# A nanobody against UreD, one substitution at a time

The target is UreD from Streptomycetaceae, a urease accessory protein that helps load nickel into the enzyme; the sequence shown may be only one domain.

Target sequence: MSVTATARITAAADGRGSTSLPVLESEGPLAVRRTRSPDPARARVTVVGAMSAPLGGDRLAIEVGAGKGTRLTVDSAAATVALPGAGPDAGPAAYDVRLSVGEGAELHWLPEQLVSASGSALDLTTRAELADTARLVLREELILGRHGETTGRLSSRLTPVS

The binder is a nanobody, a single antibody domain with three variable loops: CDR1, CDR2 and CDR3.

Starting binder sequence: QVQLVESGGGLAQAGGSLRLSCAASGRVSSILASAWFRQPPGKEREFVAAGNWENNYTYYADSVKGRFTISRDNAKNTVYLQMNSLKPEDTAVYYCAAVVASADDEDNLPEYWGQGTQVTVSS

Computed backbone of the complex, before any changes:
Amino acid sequence: MSVTATARITAAADGRGSTSLPVLESEGPLAVRRTRSPDPARARVTVVGAMSAPLGGDRLAIEVGAGKGTRLTVDSAAATVALPGAGPDAGPAAYDVRLSVGEGAELHWLPEQLVSASGSALDLTTRAELADTARLVLREELILGRHGETTGRLSSRLTPVS
Amino acid sequence: QVQLVESGGGLAQAGGSLRLSCAASGRVSSILASAWFRQPPGKEREFVAAGNWENNYTYYADSVKGRFTISRDNAKNTVYLQMNSLKPEDTAVYYCAAVVASADDEDNLPEYWGQGTQVTVSS
């Protein structure tokens, strides 16, 4: 059975040189948890997935907003492994990453590896809307197939606006 | 140091049941997510079941859906796999994996794996 879920993270300045998280909303296979940052001015959120999602046909999204003047890191706890769907008409899995980085804000998007296993198809869309003085560090590590396999389709699109 | 230890494997007849346990030892605050994988003889490791305990969300491979149930006892830091209506094709080494929050290091949420437990289902 296919799953539709969106997790949401919003960072806002706390007025004291630190970053607060007024929105931190998990859904379904996507859990988001505040974790400790070595830099006290920076907030850190770790995405805890179900360790084997998305399956084919799933539609997962994560929305991340780093408000003006904030510093936010988002990482993940385990590799994400896309797997084929059960039925003949299961479509590709979709994983939509929606990033918004405000004036003077910094976002680090550093997930663990995303693996598209044999027989799976994954549409990864990463959209980043950046204010003029925003900074983004984005690293996505993608693994296609195993053991010389020819399957595992992945698309990725980044749309910066500065 | 966190370790995961599986138990509860063994021999079962087709149609029978087994319950696998995966106990997390060490300075564990909580198990945030867990999964079971299996490796059938001569085949690659495959996904069986997973749970995201932050959201009480569980997820199953189609081959086991309706027969297997993943669960967690947070007080015992133990993850379970209840396997009902067993079939010979369920024969495999079963591995537990988990994301564990340690009382000593909440900055990192590492993934741990057990050593595996054999399940054999005869006709």

Numbering is sequential along each chain, not an antibody scheme. Structures and outcomes alike are computed, not measured: each substitution is judged on a modelled complex and how good its interface looks.

In the starting model, all three loops touch the target. In CDR2, the binder's Tyr57 lies against the target's Val3, Gly28 and Pro29, while Glu54 forms a salt bridge with the target's Arg33. CDR3 reaches the target's Arg36, Arg44, Thr46, Met51 and Ala77. CDR1 covers the target's Arg33, Val48 and Met51, and framework residue Phe47 rests on Ser52 and Leu83. This design is the first baseline. A substitution joins the baseline only if the prediction improves.

## Trial 1: Tyr57 to Gly

Tyr57 sits in CDR2. What happens when its whole side chain is removed?

Prediction: the modelled interface deteriorates badly, and the baseline stays as it is. Tyr57 had rested on the target's Val3, Gly28 and Pro29; Gly57 has no reliably placed contact with any of them. The likely reason is the loss of a large aromatic surface that glycine cannot replace.

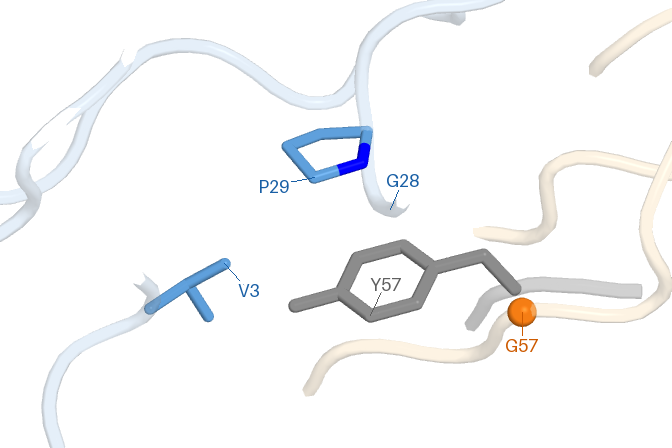
Tyr57 to Gly, with the old side chain in gray, any new one in orange, and the target's Val3, Gly28 and Pro29 in blue. Throughout, dashed lines are the polar contacts of just the one model drawn; some don't hold up in repeat predictions, and the text doesn't count them.

## Trial 2: Tyr57 to Gln

The same CDR2 position now receives a side chain that is polar and flexible, but not aromatic. Does that serve?

Prediction: binding is much weaker, so the baseline is unchanged. Gln57 keeps only the contact with the target's Gly28, losing Val3 and Pro29. Nearby, the binder's Tyr59 picks up Pro29 but lets go of Leu55. Having some side chain here is evidently not enough; an aromatic one may be what suits this patch.

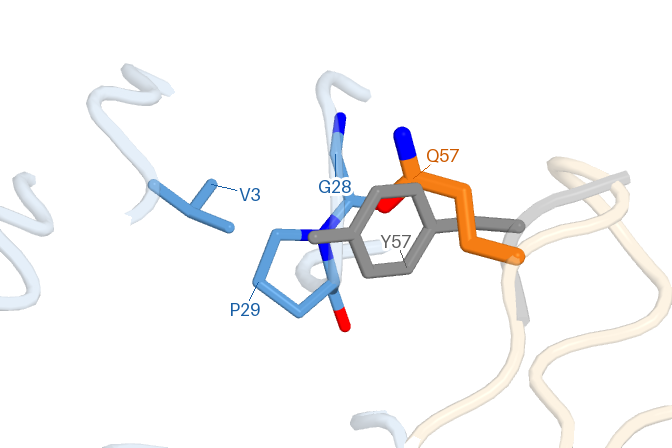
Tyr57 to Gln, drawn with the target's Val3, Gly28 and Pro29.

## Trial 3: Tyr59 to Phe

Tyr59 is also in CDR2. Phenylalanine keeps the ring and drops the hydroxyl. Does the hydroxyl matter?

Prediction: affinity barely changes, and the baseline stays. Tyr59 touched the target's Ser52, Ala53 and Leu55; Phe59 touches Ala50 and Leu55 instead. The ring still finds a nonpolar surface, which may be why the swap costs so little.

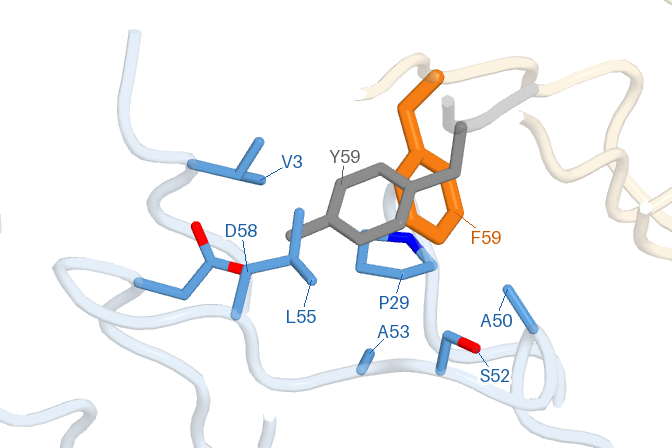
Tyr59 to Phe, with the target's Val3, Pro29, Ala50, Ser52, Ala53, Leu55 and Asp58.

## Trial 4: Leu109 to Phe

Leu109 lies in CDR3. What does a larger, aromatic side chain do in its place?

Prediction: the design is expected to bind about as well as before, so the baseline is kept. Leu109 met only the target's Thr46, whereas Phe109 meets Arg33, Thr35, Thr46 and Ala77. The binder's Glu44 also gains Glu149, but its Leu32 loses Arg33. More contacts bring no predicted gain, and the contact list does not explain why.

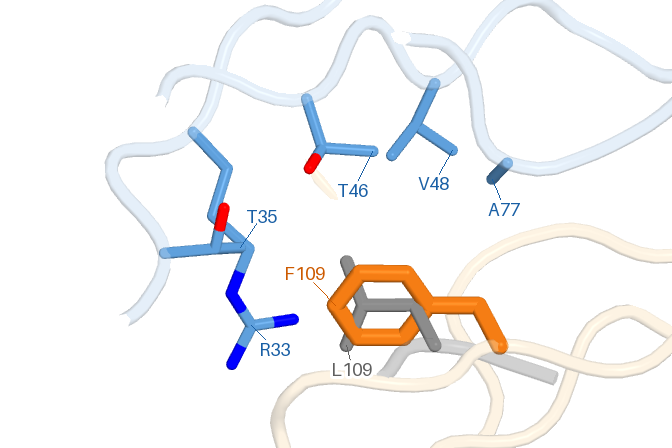
Leu109 to Phe, with the target's Arg33, Thr35, Thr46, Val48 and Ala77.

## Trial 5: Val99 to Met

Val99, in CDR3, is compact and nonpolar. How does a longer nonpolar side chain fare?

Prediction: binding is weaker, and the baseline stands. Val99 touched the target's Met51 and Ala77; Met99 keeps Met51 but loses Ala77, and the binder's Leu109 loses Thr46. Both side chains are nonpolar, so the extra length is the likelier problem.

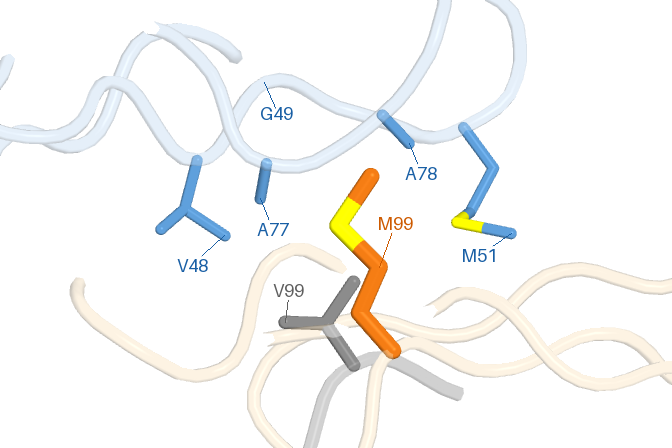
Val99 to Met, with the target's Val48, Gly49, Met51, Ala77 and Ala78.

## Trial 6: Asp107 to Gly

Asp107 is a negatively charged CDR3 residue. What if its side chain is taken away?

Prediction: affinity falls, and the baseline does not move. Asp107 lay against the target's Arg36, a contact Gly107 lacks. The hydrogen bond from the backbone of residue 107 to the target's Arg44 survives. The loss probably reflects a missing negative side chain beside a positively charged arginine.

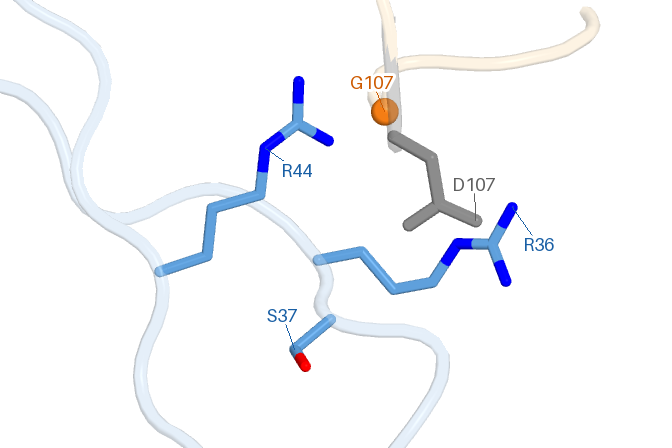
Asp107 to Gly, with the target's Arg36, Ser37 and Arg44.

## Trial 7: Leu32 to Tyr

Leu32 belongs to CDR1. Can a larger aromatic residue with a hydroxyl take over?

Prediction: the substituted design is predicted to bind worse, leaving the baseline in place. Leu32 covered the target's Arg33 and Val48. Tyr32 stays on Arg33 and adds a hydrogen bond to it, but gives up Val48, while the binder's Tyr57 loses Val3. The new polar contact seems not to repay the lost nonpolar ones.

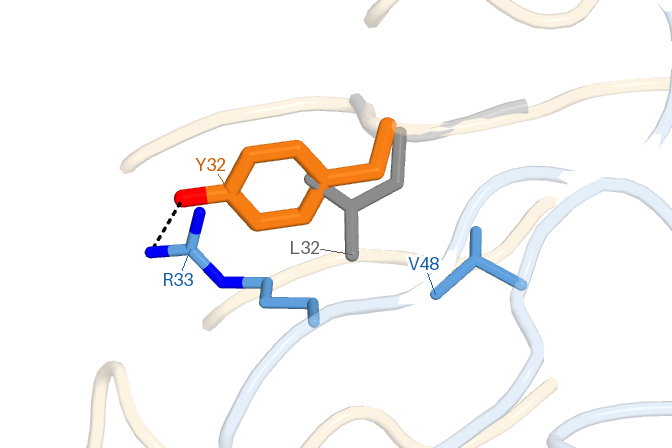
Leu32 to Tyr, with the target's Arg33 and Val48.

## Trial 8: Glu111 to Trp

Glu111 sits near the end of CDR3. What does a bulky aromatic ring do where a charged side chain was?

Prediction: the modelled interface deteriorates, and the baseline remains. Glu111 touched the target's Met51; Trp111 keeps that contact and adds Ala78. Since the contacts grow rather than shrink, they do not account for the result, though the bulk of tryptophan may carry a cost.

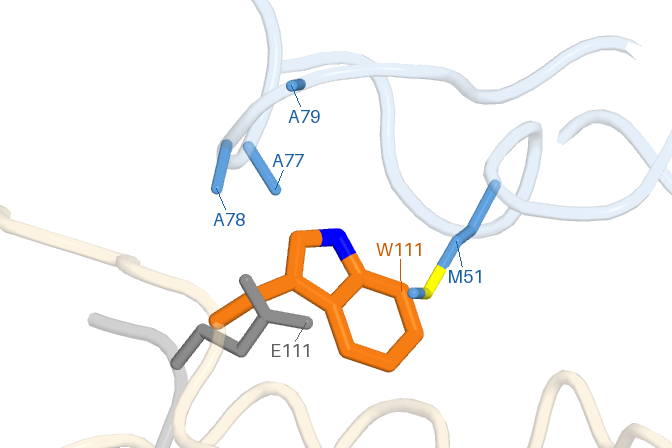
Glu111 to Trp, with the target's Met51, Ala77, Ala78 and Ala79.

## Trial 9: Pro110 to Lys

Pro110, also in CDR3, has no steady contact with the target. What does a long, positively charged side chain do here?

Prediction: binding is stronger, and Lys110 joins the baseline. The new side chain itself makes only a marginal approach to the target's Ala77. The clearer changes lie elsewhere: the binder's Glu44 now touches Glu149 and hydrogen-bonds to the backbone of Thr150, and its Asp105 forms a salt bridge with Arg36. How Lys110 would bring these about is not evident from the contacts.

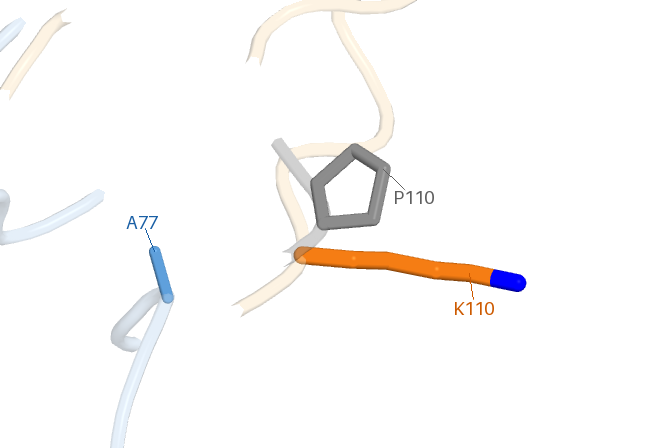
Pro110 to Lys, with the target's Ala77.

## Trial 10: Asp107 to Glu

With Lys110 in place, the side chain of Asp107 forms a salt bridge with the target's Arg36 and a hydrogen bond to that residue's backbone. Can glutamate, one carbon longer, do the same job?

Prediction: affinity decreases, so the baseline keeps Asp107. Glu107 retains both interactions but loses contact with the target's Thr35. The binder's Asn108 gains a hydrogen bond to Arg44, while Glu44 loses its bond to Thr150 and Asp105 its salt bridge with Arg36. As the charge is unchanged, the added length is the likely fault.

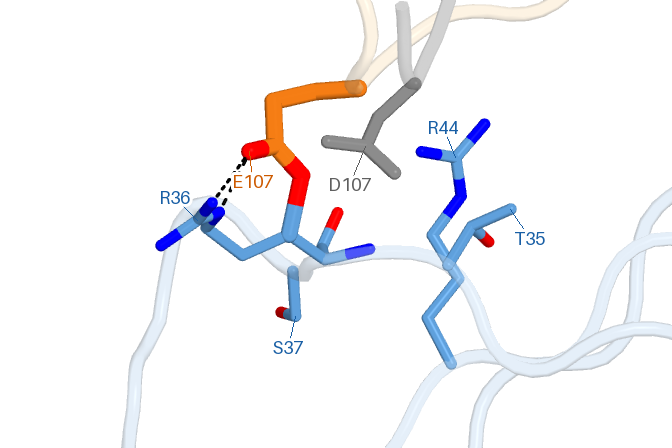
Asp107 to Glu, with the target's Thr35, Arg36, Ser37 and Arg44.

## Trial 11: Ser34 to Ala

Ser34 is a small CDR1 residue. What changes when its hydroxyl goes?

Prediction: the modelled interface improves, and Ala34 joins Lys110 in the baseline. Ser34 came only loosely near the target's Met51; Ala34 is just as loosely near Ala50 and Met51. Elsewhere, the binder's Leu32 loses Arg33 and Glu44 loses its hydrogen bond to Thr150. The contacts show little reason for a gain, but a less polar residue may suit these nonpolar neighbors better.

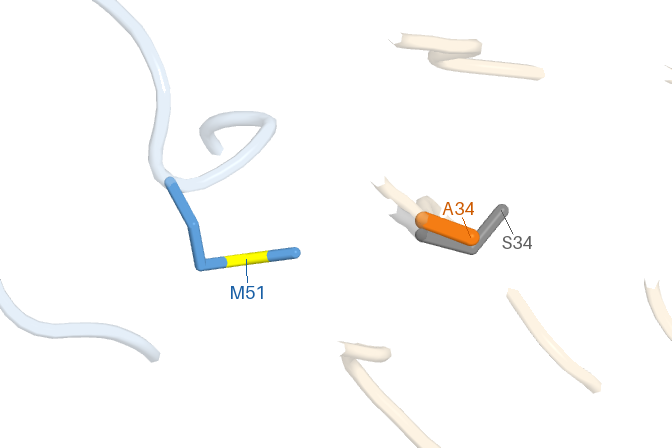
Ser34 to Ala, with the target's Met51.

## Trial 12: Asn55 to Trp

In CDR2, the side chain of Asn55 hydrogen-bonds to the backbone of the target's Gly28. What if a much larger aromatic residue stands there?

Prediction: binding is far weaker, and the baseline holds. Trp55 keeps the hydrogen bond and even adds contacts with the target's Ser26 and Glu27, while the binder's Leu32 regains Arg33. The contact list alone would not foretell this loss; sheer size is a plausible cause.

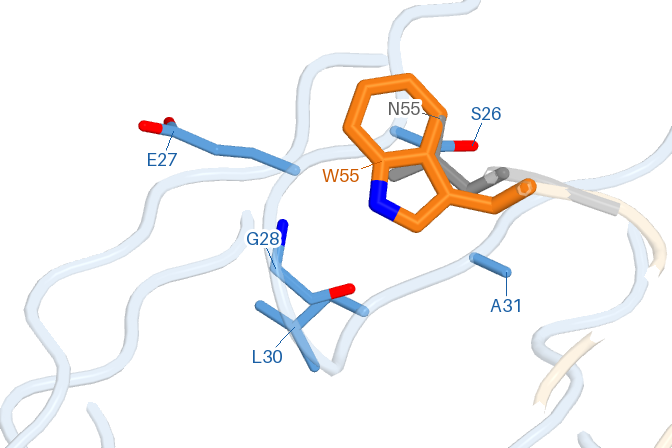
Asn55 to Trp, with the target's Ser26, Glu27, Gly28, Leu30 and Ala31.

## Trial 13: Asp107 to Asn

Asparagine is close to aspartate in size but carries no charge. Is the shape of residue 107 sufficient?

Prediction: affinity drops sharply, and Asp107 stays in the baseline. Asn107 still touches the target's Thr35 and Arg36, but the salt bridge with Arg36 and the hydrogen bond to its backbone are gone. The binder's Phe47 also loses Leu55. With size nearly constant, the missing negative charge is the natural suspect.

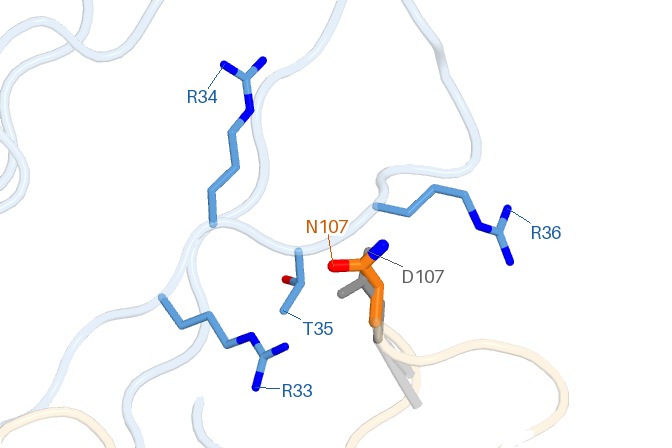
Asp107 to Asn, with the target's Arg33, Arg34, Thr35 and Arg36.

## Trial 14: Gly51 to Asp

Gly51, in CDR2, has no side chain. What does a charged one do at this spot?

Prediction: the design is predicted to bind worse, and the baseline is retained. Gly51 had a slight contact with the target's Ala50, and Asp51 has no steady one. Yet other binder residues gain: Leu32 meets Arg33, Glu54 meets Ala31 and Tyr59 meets Ala50. Those gains do not explain the loss; a larger, charged residue may simply be unwelcome near nonpolar Ala50.

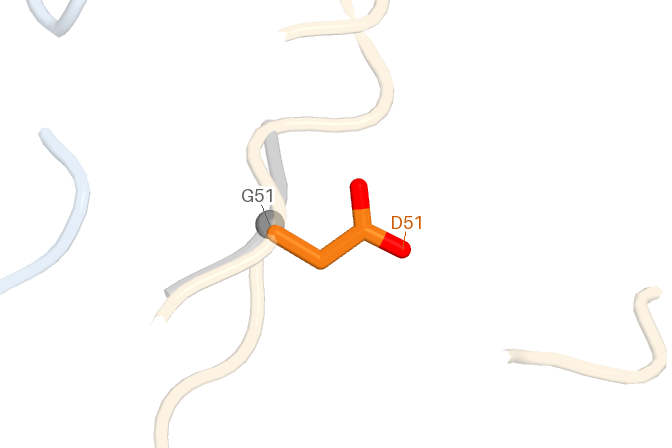
Gly51 to Asp, where no target residue is close enough to be drawn.

## Trial 15: Tyr57 to Phe

Back at position 57, phenylalanine keeps the aromatic ring and loses only the hydroxyl. Is the ring enough?

Prediction: affinity is essentially level, so the baseline keeps Tyr57. The tyrosine touches the target's Gly28 and Pro29; Phe57 touches both and Val3 as well. The binder's Glu44 also regains its hydrogen bond to the backbone of Thr150. The ring, rather than the hydroxyl, appears to do the work here.

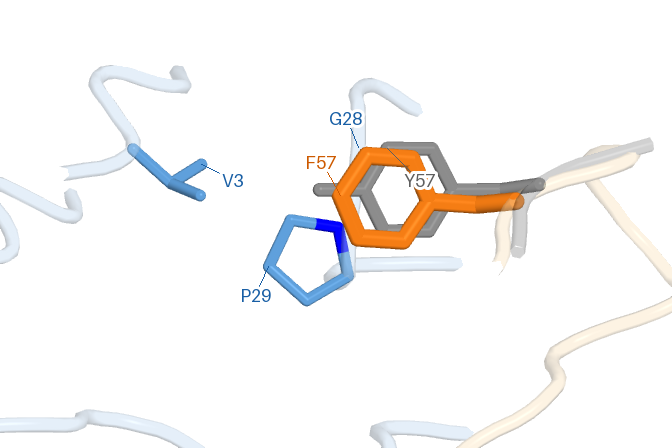
Tyr57 to Phe, with the target's Val3, Gly28 and Pro29.

## Trial 16: Glu111 to Pro

In the current baseline, Glu111 touches the target's Met51 and Ala78, and its side chain hydrogen-bonds to the backbone of Ala79. How does a compact, uncharged residue compare?

Prediction: binding is stronger, and Pro111 joins Lys110 and Ala34 in the baseline. Pro111 gives up the hydrogen bond but keeps Met51 and Ala78. Around it, the binder's Ala33 gains Gly49, Tyr59 gains Pro29, and Glu44 regains its bond to Thr150. A small nonpolar side chain probably matches this nonpolar patch better than a charged one.

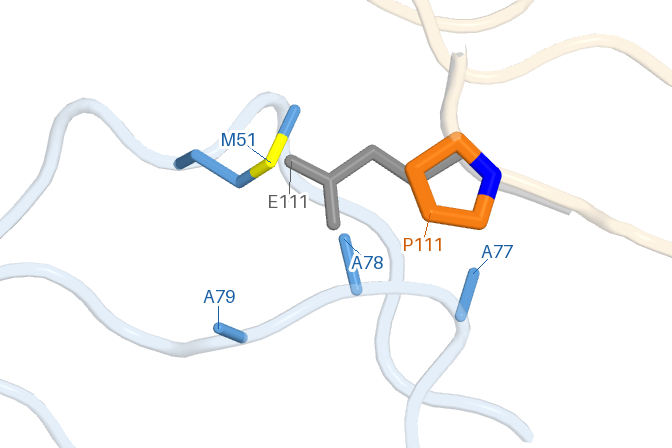
Glu111 to Pro, with the target's Met51, Ala77, Ala78 and Ala79.

## Trial 17: Tyr59 to Ser

Tyr59 now touches the target's Pro29, Ser52 and Leu55, and hydrogen-bonds to both the side chain and backbone of Ser52. What if little more than a hydroxyl remains?

Prediction: affinity holds roughly steady, and the baseline stays. Ser59 has no steady contact with the target, and the binder's Phe37 loses Leu83. So much lost contact for so little predicted effect is not explained by the model.

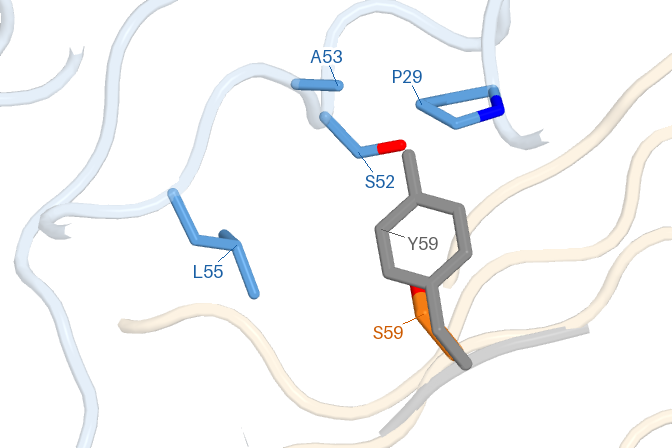
Tyr59 to Ser, with the target's Pro29, Ser52, Ala53 and Leu55.

## The final design

The best design carries three substitutions: Ser34 to Ala, Pro110 to Lys and Glu111 to Pro. Its predicted binding is far stronger than that of the start.

Final binder sequence: QVQLVESGGGLAQAGGSLRLSCAASGRVSSILAAAWFRQPPGKEREFVAAGNWENNYTYYADSVKGRFTISRDNAKNTVYLQMNSLKPEDTAVYYCAAVVASADDEDNLKPYWGQGTQVTVSS

In its model, the binder's Asp105 and Asp107 both form salt bridges with the target's Arg36, and Glu54 holds Arg33. Glu44 hydrogen-bonds to Ser118 and to the backbone of Thr150. One blemish remains: the binder's Arg45 lies close to the target's Arg146, and like charges repel.

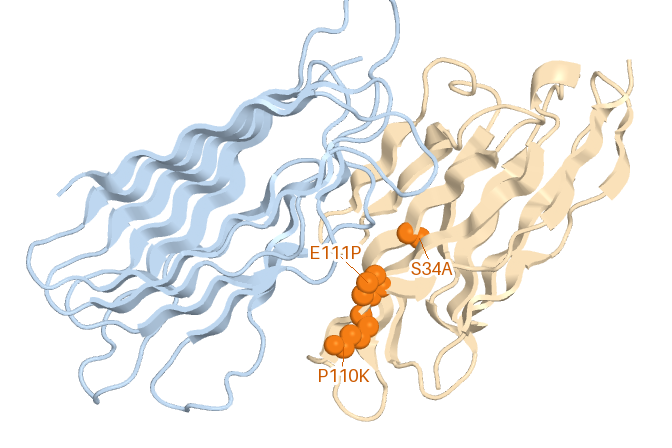
The whole final complex, target in pale blue and binder in pale orange, with the side chains that differ from the start as orange spheres.

## What this target wants from a binder

The predictions favor an aromatic residue at position 57, against the target's Gly28 and Pro29. Tyrosine and phenylalanine score alike there, while glycine and glutamine fare far worse. Position 59 is forgiving: phenylalanine and serine both match tyrosine, despite its many contacts.

At position 107, beside the target's Arg36, the predictions favor aspartate specifically. Glycine, glutamate and asparagine all do worse, so both negative charge and short length seem to matter. Glu54 and Asp105 also pair with target arginines, but neither was varied, so their importance is only inferred.

Near the target's Met51, Ala77 and Ala78, compact nonpolar side chains look best: valine over methionine at 99, and proline over glutamate at 111, where tryptophan also disappoints. Leucine is preferred to tyrosine at 32, while 109 accepts leucine or phenylalanine equally. Alanine at 34 and lysine at 110 are predicted improvements that their own slight contacts do not explain.

What to avoid, on these predictions, is bulk at position 55, where asparagine is far better than tryptophan, and a charged side chain in place of Gly51. Nor is counting contacts a safe guide: several substitutions add them without any predicted benefit.